# Tuning a nanobody against an actinomycete carrier domain protein

The target is a carrier domain-containing protein from Actinomycetes, and the sequence used here may be just one domain of it. The binding site spans a mostly helical surface and neighboring loops.

Target sequence: MTGSVTTMIIEILTGKFEIPAEEVSRGTVFDDLAVDSLALLEMSLILEKRLGVSIEEGVLHSQQTIDEAAQVVEGLGAPAATGSAAA

Starting nanobody: QVQLQESGGGLVQPGGSLRLSCAASGFTISTSLMSWVRQAPGEGREWVSDIIVRIGMTFYADSVKGRFTIARDNVKNTLYLLMDSLKSDDTAVYYCARLKEDGNPFIEDGYHWGQGTQVTVSS

Predicted complex (target, then binder):
């Protein structure tokens, strides 16, 4: 009974970070969106608070795709749903 | 008060189609992350689809991708699940869900839930 972490990351990027939705997809690399290390730290803090997990420094980094970051975060302490997140 | 009311379920033959509706009240879906989740008898809840309604971006579980379509009508404040090519494995109670402000998407208490609508796929 879980939503996709990918969905949450994209909601944060397009909402709080105000990145245009047309620039964002599952395969987009953070560096291509000019999401720097401070922005990734802020995202990590939001995700920690919402998900109840600990995200150590360096776990999210600018060379990841959004989907790769989501998979890493899912691995930190939330059980995956029986189905995988859709593309 | 936030309410979600699903409808449109029923009995259908394999290969058939159904359209589920979720009428929302007490909040505006246009600013919400909305989901469809299903629960087969004796099983846990299985995520089916999400939509970030504000931007119209949609996501699907692998098990339904290419067969199901999530859609919304912001004027009617209603979420839809269009189900095609139904299989017996799709038999379940289907729930509409809204992620709460600051809700944890991995737990039930992170969402507002509807009461569900039964979909039965049987020959």
């Amino acid at each position: 009974m879980t939503g996709s972490v990918t969905t949450m990351i994209i909601e944060i990027l397009t909402g709080k970070f105000e990145i245009p939705a047309e620039e964002v997809s599952r395969g987009t690399v953070f560096d291509d969106l000019a999401v720097d290390s401070l922005a990734l730290l802020e995202m990590s803090l939001i995700l920690e608070k919402r998900l109840g997990v600990s995200i150590e420094e360096g776990v999210l980094h600018s060379q990841q795709t959004i989907d790769e970051a989501a998979q890493v975060v899912e691995g930190l302490g939330a059980p995956a749903a029986t189905g995988s997140a859709a593309a | 008060q936030v309410q979600l009311q699903e409808s449109g379920g029923g009995l259908v033959q394999p290969g058939g189609s159904l359209r589920l509706s979720c009428a929302a009240s007490g909040f505006t879906i246009s600013t919400s992350l909305m989901s469809w989740v299903r629960q087969a008898p004796g099983e846990g809840r299985e995520w089916v689809s999400d939509i970030i309604v504000r931007i119209g971006m949609t996501f699907y579980a692998d098990s339904v991708k290419g067969r199901f379509t999530i859609a919304r009508d912001n004027v009617k404040n209603t979420l839809y699940l269009l189900m095609d090519s139904l299989k017996s494995d799709d038999t379940a109670v289907y729930y509409c869900a809204r992620l709460k402000e600051d809700g944890n998407p991995f737990i039930e208490d992170g969402y507002h839930w509807g009461q569900g609508t039964q979909v039965t796929v049987s020959s």

At the start, the binder's CDR2 lies along the target helix bearing T7, I10, E11 and T14, while CDR3 gathers around target L51. Numbering is sequential along each chain, with no antibody scheme applied. All structures and binding outcomes here are computed, not measured. Each mutant is compared with the parent, meaning the best design so far.

## 1. D50S and Y111Q

Q: Would D50S with Y111Q hurt the binder's grip on the target?

A: Yes, predicted binding weakens sharply. In the parent, D50 in CDR2 rests against target T7 and hydrogen bonds to it, while Y111 in CDR3 only grazes target M1 and T2. The mutant cannot be placed reliably on the target, and this pairing cannot tell us which substitution is responsible.

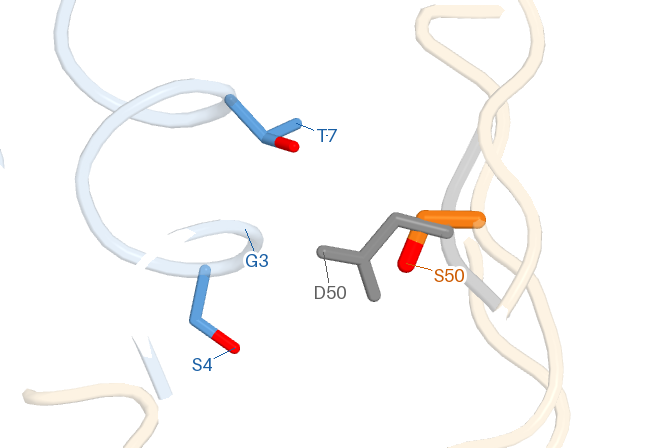
D50S beside target G3, S4 and T7, with the old side chain gray, the new one orange and target residues blue. Each close-up shows one of several predicted models, with close polar atoms joined by dashes; a bond that most other predictions lack is treated as absent in the text.

## 2. S35W

Q: What happens to binding in the S35W mutant?

A: It is predicted to go up. Neither serine nor tryptophan at this CDR1 position touches the target consistently, but the pose shifts, bringing binder L33 against target E11 and binder F106 against target G77. The bulky ring may help indirectly by changing how the nanobody sits. S35W is carried forward.

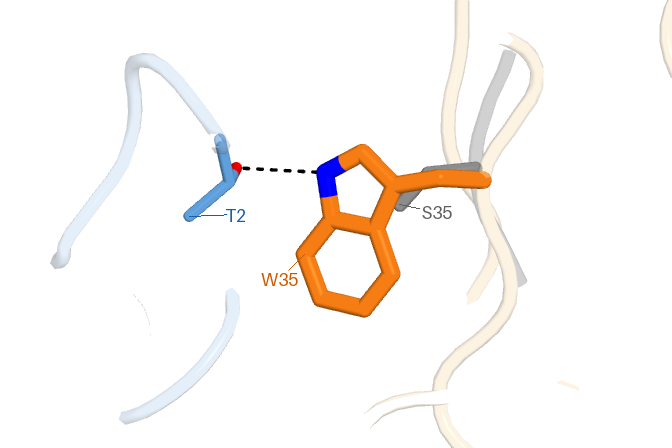
S35W shown with target T2.

## 3. F59L

Q: True or false: F59L would boost the binder's affinity.

A: False; predicted affinity drops steeply. Binder F59, in CDR2, lies against target T7 and I10. Leucine keeps T7 but trades I10 for target T6 and R26. Binder L33 also loses target T7, and binder E101 loses its backbone hydrogen bond to target R50. The broad aromatic ring may be what keeps the binder aligned on the helix.

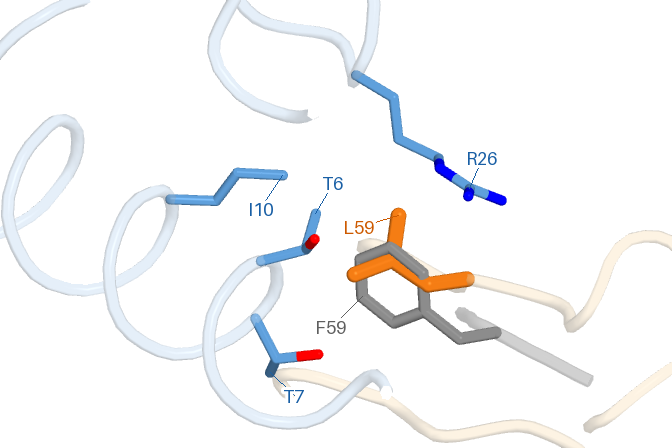
F59L with target T6, T7, I10 and R26.

## 4. W35S and E101D

Q: What is the net effect of giving the parent W35S and E101D?

A: A net loss in predicted binding. Binder position 35 has no stable contact either way, though binder L33 loses target E11. In CDR3, E101's backbone hydrogen bond to target R50 dwindles to a glancing touch from aspartate. Undoing the helpful tryptophan is a plausible cause, but this mutant alone cannot separate the substitutions.

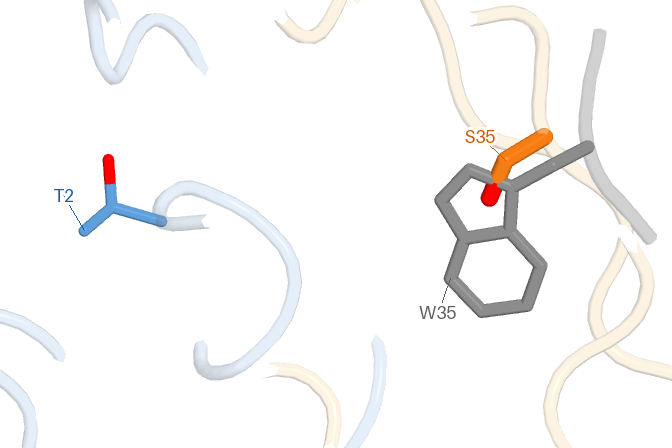
W35S shown with target T2.

## 5. I52R

Q: If we make I52R, do we lose affinity?

A: Yes, predicted affinity falls a long way. Binder I52, in CDR2, nestles against target T7, I10 and E11, whereas the mutant finds no convincing pose. Arginine could in principle pair with that glutamate, but a long, charged side chain probably fits poorly where a compact, nonpolar one sits.

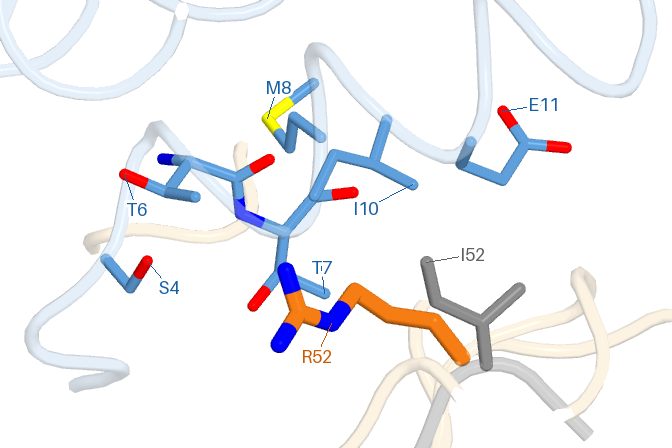
I52R overlaid on the parent's pose, with target residues including T7, I10 and E11.

## 6. Y111L

Q: Would Y111L loosen the binder's grip?

A: Yes, it is expected to weaken binding. In the parent, Y111 leans on target M1, while leucine has no lasting contact. Binder M57 gains target A21, but binder E101 loses its backbone bond to target R50. An aromatic ring here may support CDR3 in a way that leucine cannot.

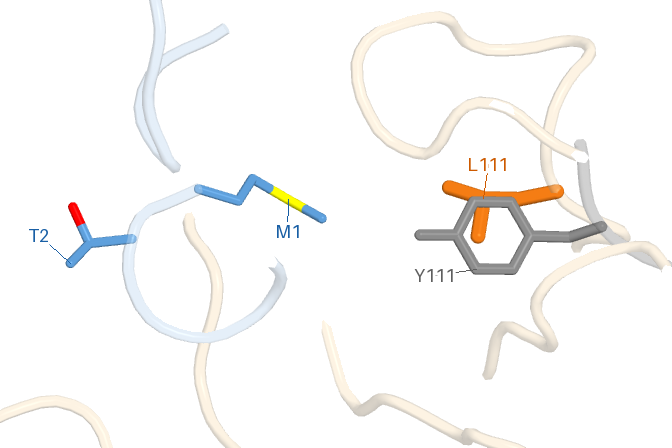
Y111L with target M1 and T2.

## 7. L33N

Q: What happens to binding with L33N?

A: It is predicted to fall sharply. Binder L33, in CDR1, sits against target T7 and E11; with asparagine, no dependable pose emerges. The side chains are similar in size, which suggests that this spot needs a nonpolar surface to meet the threonine's methyl group and the glutamate's carbon chain.

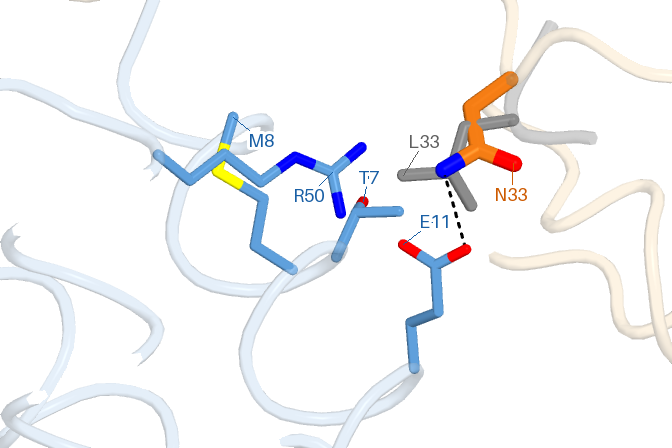
L33N with target T7, M8, E11 and R50.

## 8. D50N

Q: True or false: D50N would raise affinity for the target.

A: False; computed affinity is far lower. Binder D50 hydrogen bonds to target T7, and the mutant's placement is uncertain. Asparagine preserves the shape but removes the charge, so the carboxylate may be the better partner for the threonine hydroxyl. That would also fit the earlier mutant containing D50S.

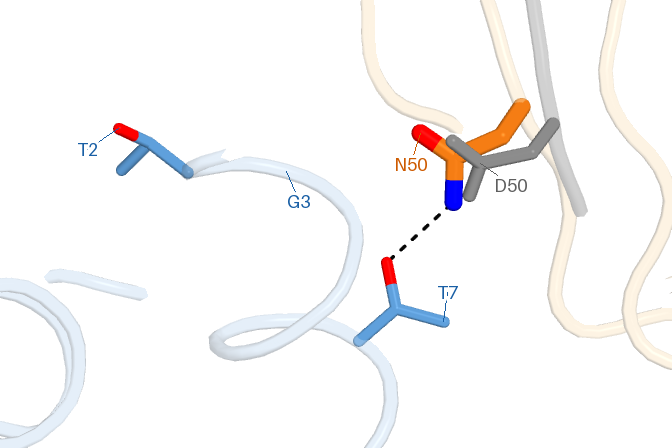
D50N with target T2, G3 and T7.

## 9. E101L

Q: What is the net effect on binding when the parent takes E101L?

A: A predicted net loss. Binder E101 hydrogen bonds to target R50 through its backbone, and leucine holds no regular contact. Since leucine has the same backbone atoms, the effect is probably indirect: an acidic side chain may help keep the loop near the positive arginine.

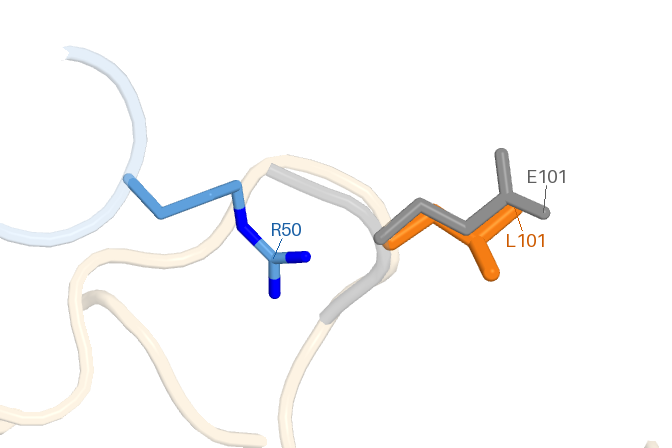
E101L with target R50.

## 10. R54S

Q: If we make R54S, does affinity suffer?

A: Yes, modelled affinity falls heavily. Binder R54 reaches from CDR2 to hydrogen bond with the backbone of target E11 and T14, and with the T14 side chain. Serine is probably too short to span that gap, and the mutant has no trustworthy pose.

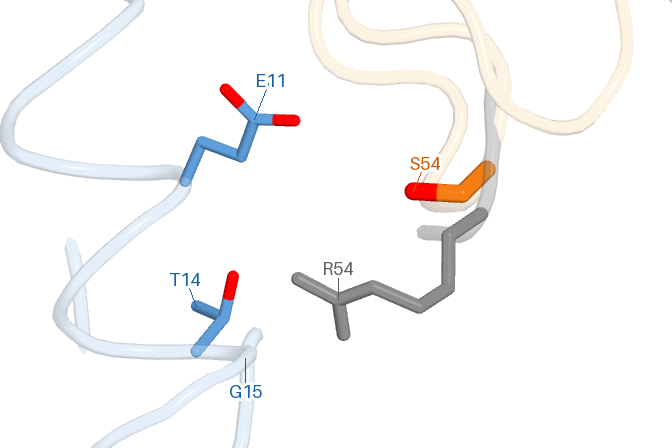
R54S with target E11, T14 and G15.

## 11. Y111F

Q: Would Y111F hurt the binder's hold on the target?

A: No, it is predicted to improve it. Binder Y111 touches target M1, while phenylalanine makes no persistent contact, so the contacts do not explain the gain. Taken with Y111L, the result suggests that the ring is useful and the hydroxyl is better left off. Y111F joins S35W in the parent.

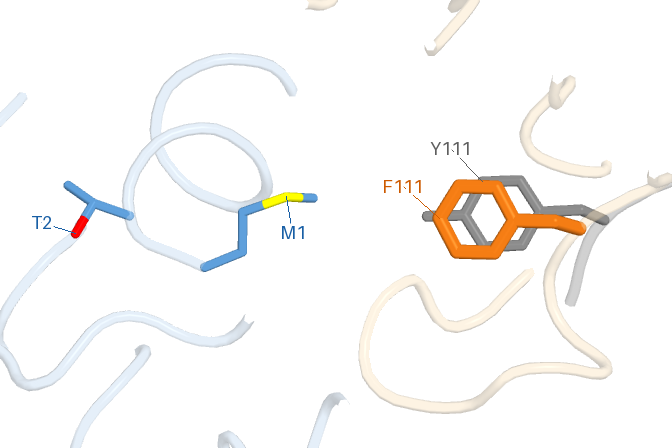
Y111F with target M1 and T2.

## 12. N104E

Q: What becomes of binding in the N104E mutant?

A: Predicted binding drops steeply. Binder N104, in CDR3, rests on target L51 and hydrogen bonds to its backbone; glutamate does neither. The pose shifts, and binder P105 leaves target M8 and L51. New contacts, including binder L33 and W35 against target M8, do not compensate. A likely reason is that asparagine's amide can donate a hydrogen bond to a backbone carbonyl, which a carboxylate cannot.

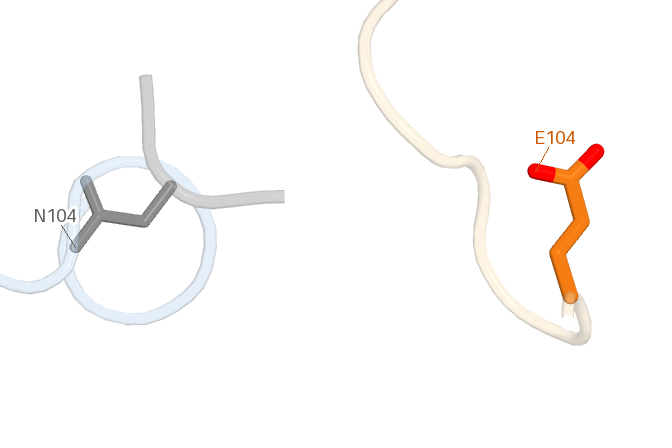
N104E with the parent overlaid on the mutant's pose and no target residue near enough to draw.

## 13. R54T

Q: True or false: R54T would strengthen binding.

A: False; it is predicted to be far weaker. In the current parent, R54 forms a salt bridge with target E11 and a hydrogen bond with target T14. Threonine keeps neither. As with serine, a small hydroxyl side chain seems unable to replace arginine's reach and charge.

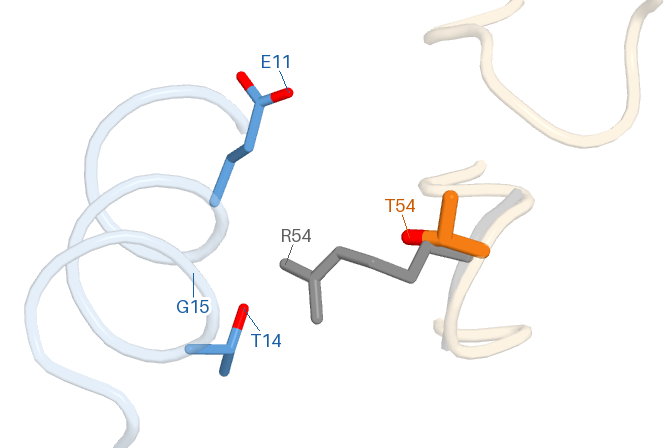
R54T with target E11, T14 and G15.

## 14. F106L and I107A

Q: What is the net effect of making F106L and I107A together?

A: A net gain in predicted binding. In CDR3, L106 covers target V5, L51, E74 and G77 just as phenylalanine does, and binder position 107 has no consistent contact before or after. Elsewhere, binder M57 gains target A21, and the backbone of binder P105 hydrogen bonds to target S4. Less bulk may let the loop settle better, though neither substitution can be credited alone. Both are carried forward.

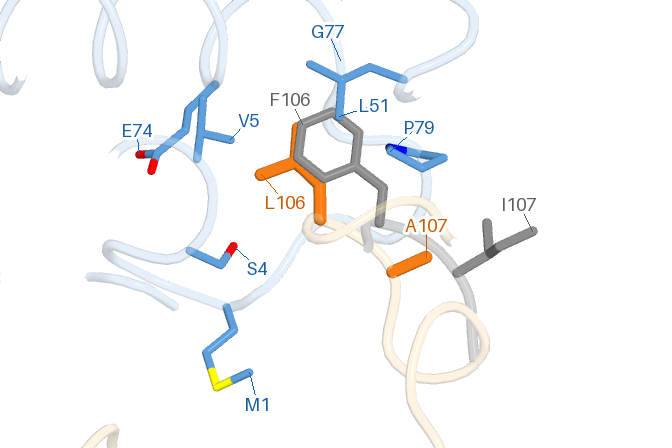
F106L and I107A with target residues including V5, L51, E74 and G77.

## 15. E101D

Q: If we make E101D on its own, do we lose affinity?

A: No, predicted affinity stays about level. Binder D101 retains the backbone hydrogen bond to target R50, so either acidic residue seems to serve where leucine does not. This points toward W35S as the cause of the loss in mutant 4, although the parent has since changed. With no gain on offer, the parent keeps E101.

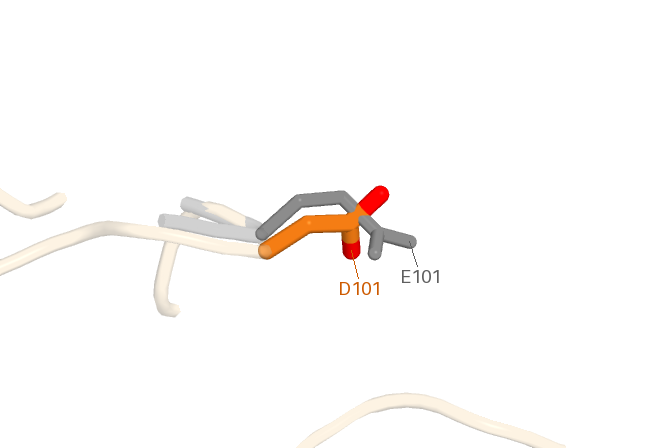
E101D, with no target residue close enough to show.

## 16. W35S and P105V

Q: Would W35S with P105V hurt the binder's grip?

A: Yes, modelled binding weakens. By now binder W35 presses against target M1, S4 and T7, whereas serine only brushes S4. Binder P105, in CDR3, contacts target S4, M8 and L51; valine trades L51 for target V5 and loses the backbone bond to S4. Binder D50 gains a bond to target S4, but binder E101 loses its bond to target R50. Either substitution could contribute.

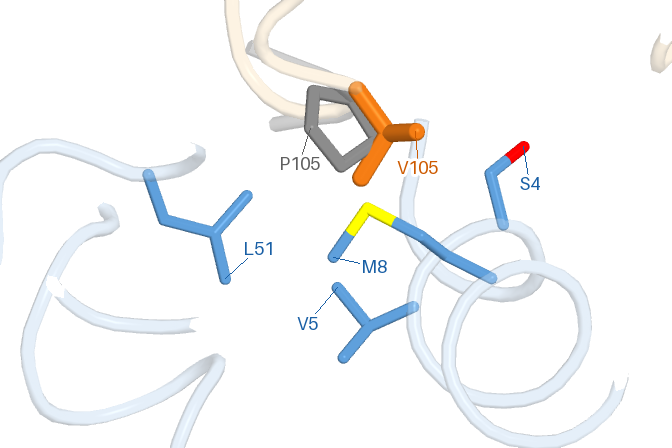
P105V with target S4, V5, M8 and L51.

## 17. P105S

Q: What happens to binding with P105S?

A: It is expected to fall sharply. Serine gives up proline's contacts with target S4 and M8 and only skims target L51. Binder L99 picks up target M8, but binder W35 loses target T7, and binder E101 and G103 lose their backbone bonds to target R50. Proline probably supplies both nonpolar surface and loop rigidity; valine offers the former, which may explain the milder loss in mutant 16.

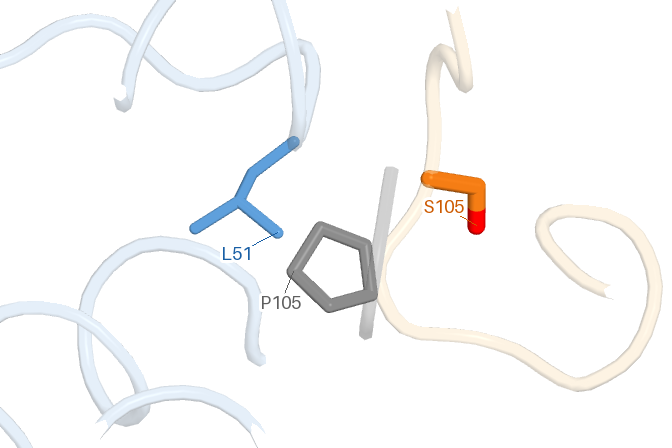
P105S with target L51, the parent overlaid on the mutant's pose.

## What this target wants from a binder

The best design overall is mutant 14, which carries S35W, F106L, I107A and Y111F. Its predicted binding is far better than the starting nanobody's, with moderate confidence in the modelled interface.

Final sequence: QVQLQESGGGLVQPGGSLRLSCAASGFTISTSLMWWVRQAPGEGREWVSDIIVRIGMTFYADSVKGRFTIARDNVKNTLYLLMDSLKSDDTAVYYCARLKEDGNPLAEDGFHWGQGTQVTVSS

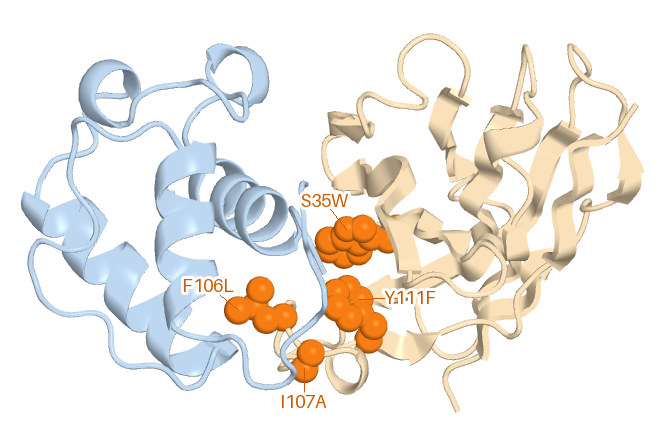
The final complex, with the target pale blue, the binder pale orange and side chains that differ from the start as orange spheres.

Along the target helix from T7 to T14, the predictions favor nonpolar packing from binder L33, I52 and an aromatic F59. They pair this with specific polar partners: binder D50 for target T7, and a long, positive R54 for target E11 and T14.

In CDR3, they favor N104's amide against the backbone of target L51, a rigid P105 against target S4, M8 and L51, and an acidic residue at binder position 101, whose backbone meets target R50. The smaller binder residues L106 and A107 are favored as a pair. Near the target's N-terminus, the preference is for aromatic binder residues, W35 and F111, both of which touch target M1 in the final model.

The predictions argue against polar or charged replacements at binder positions 33, 52 and 105, against leucine at 59, 101 or 111, and against shortening R54. Even the modest-looking D50N and N104E carry large predicted costs, so the binder's hydrogen-bonding side chains are best left as they are.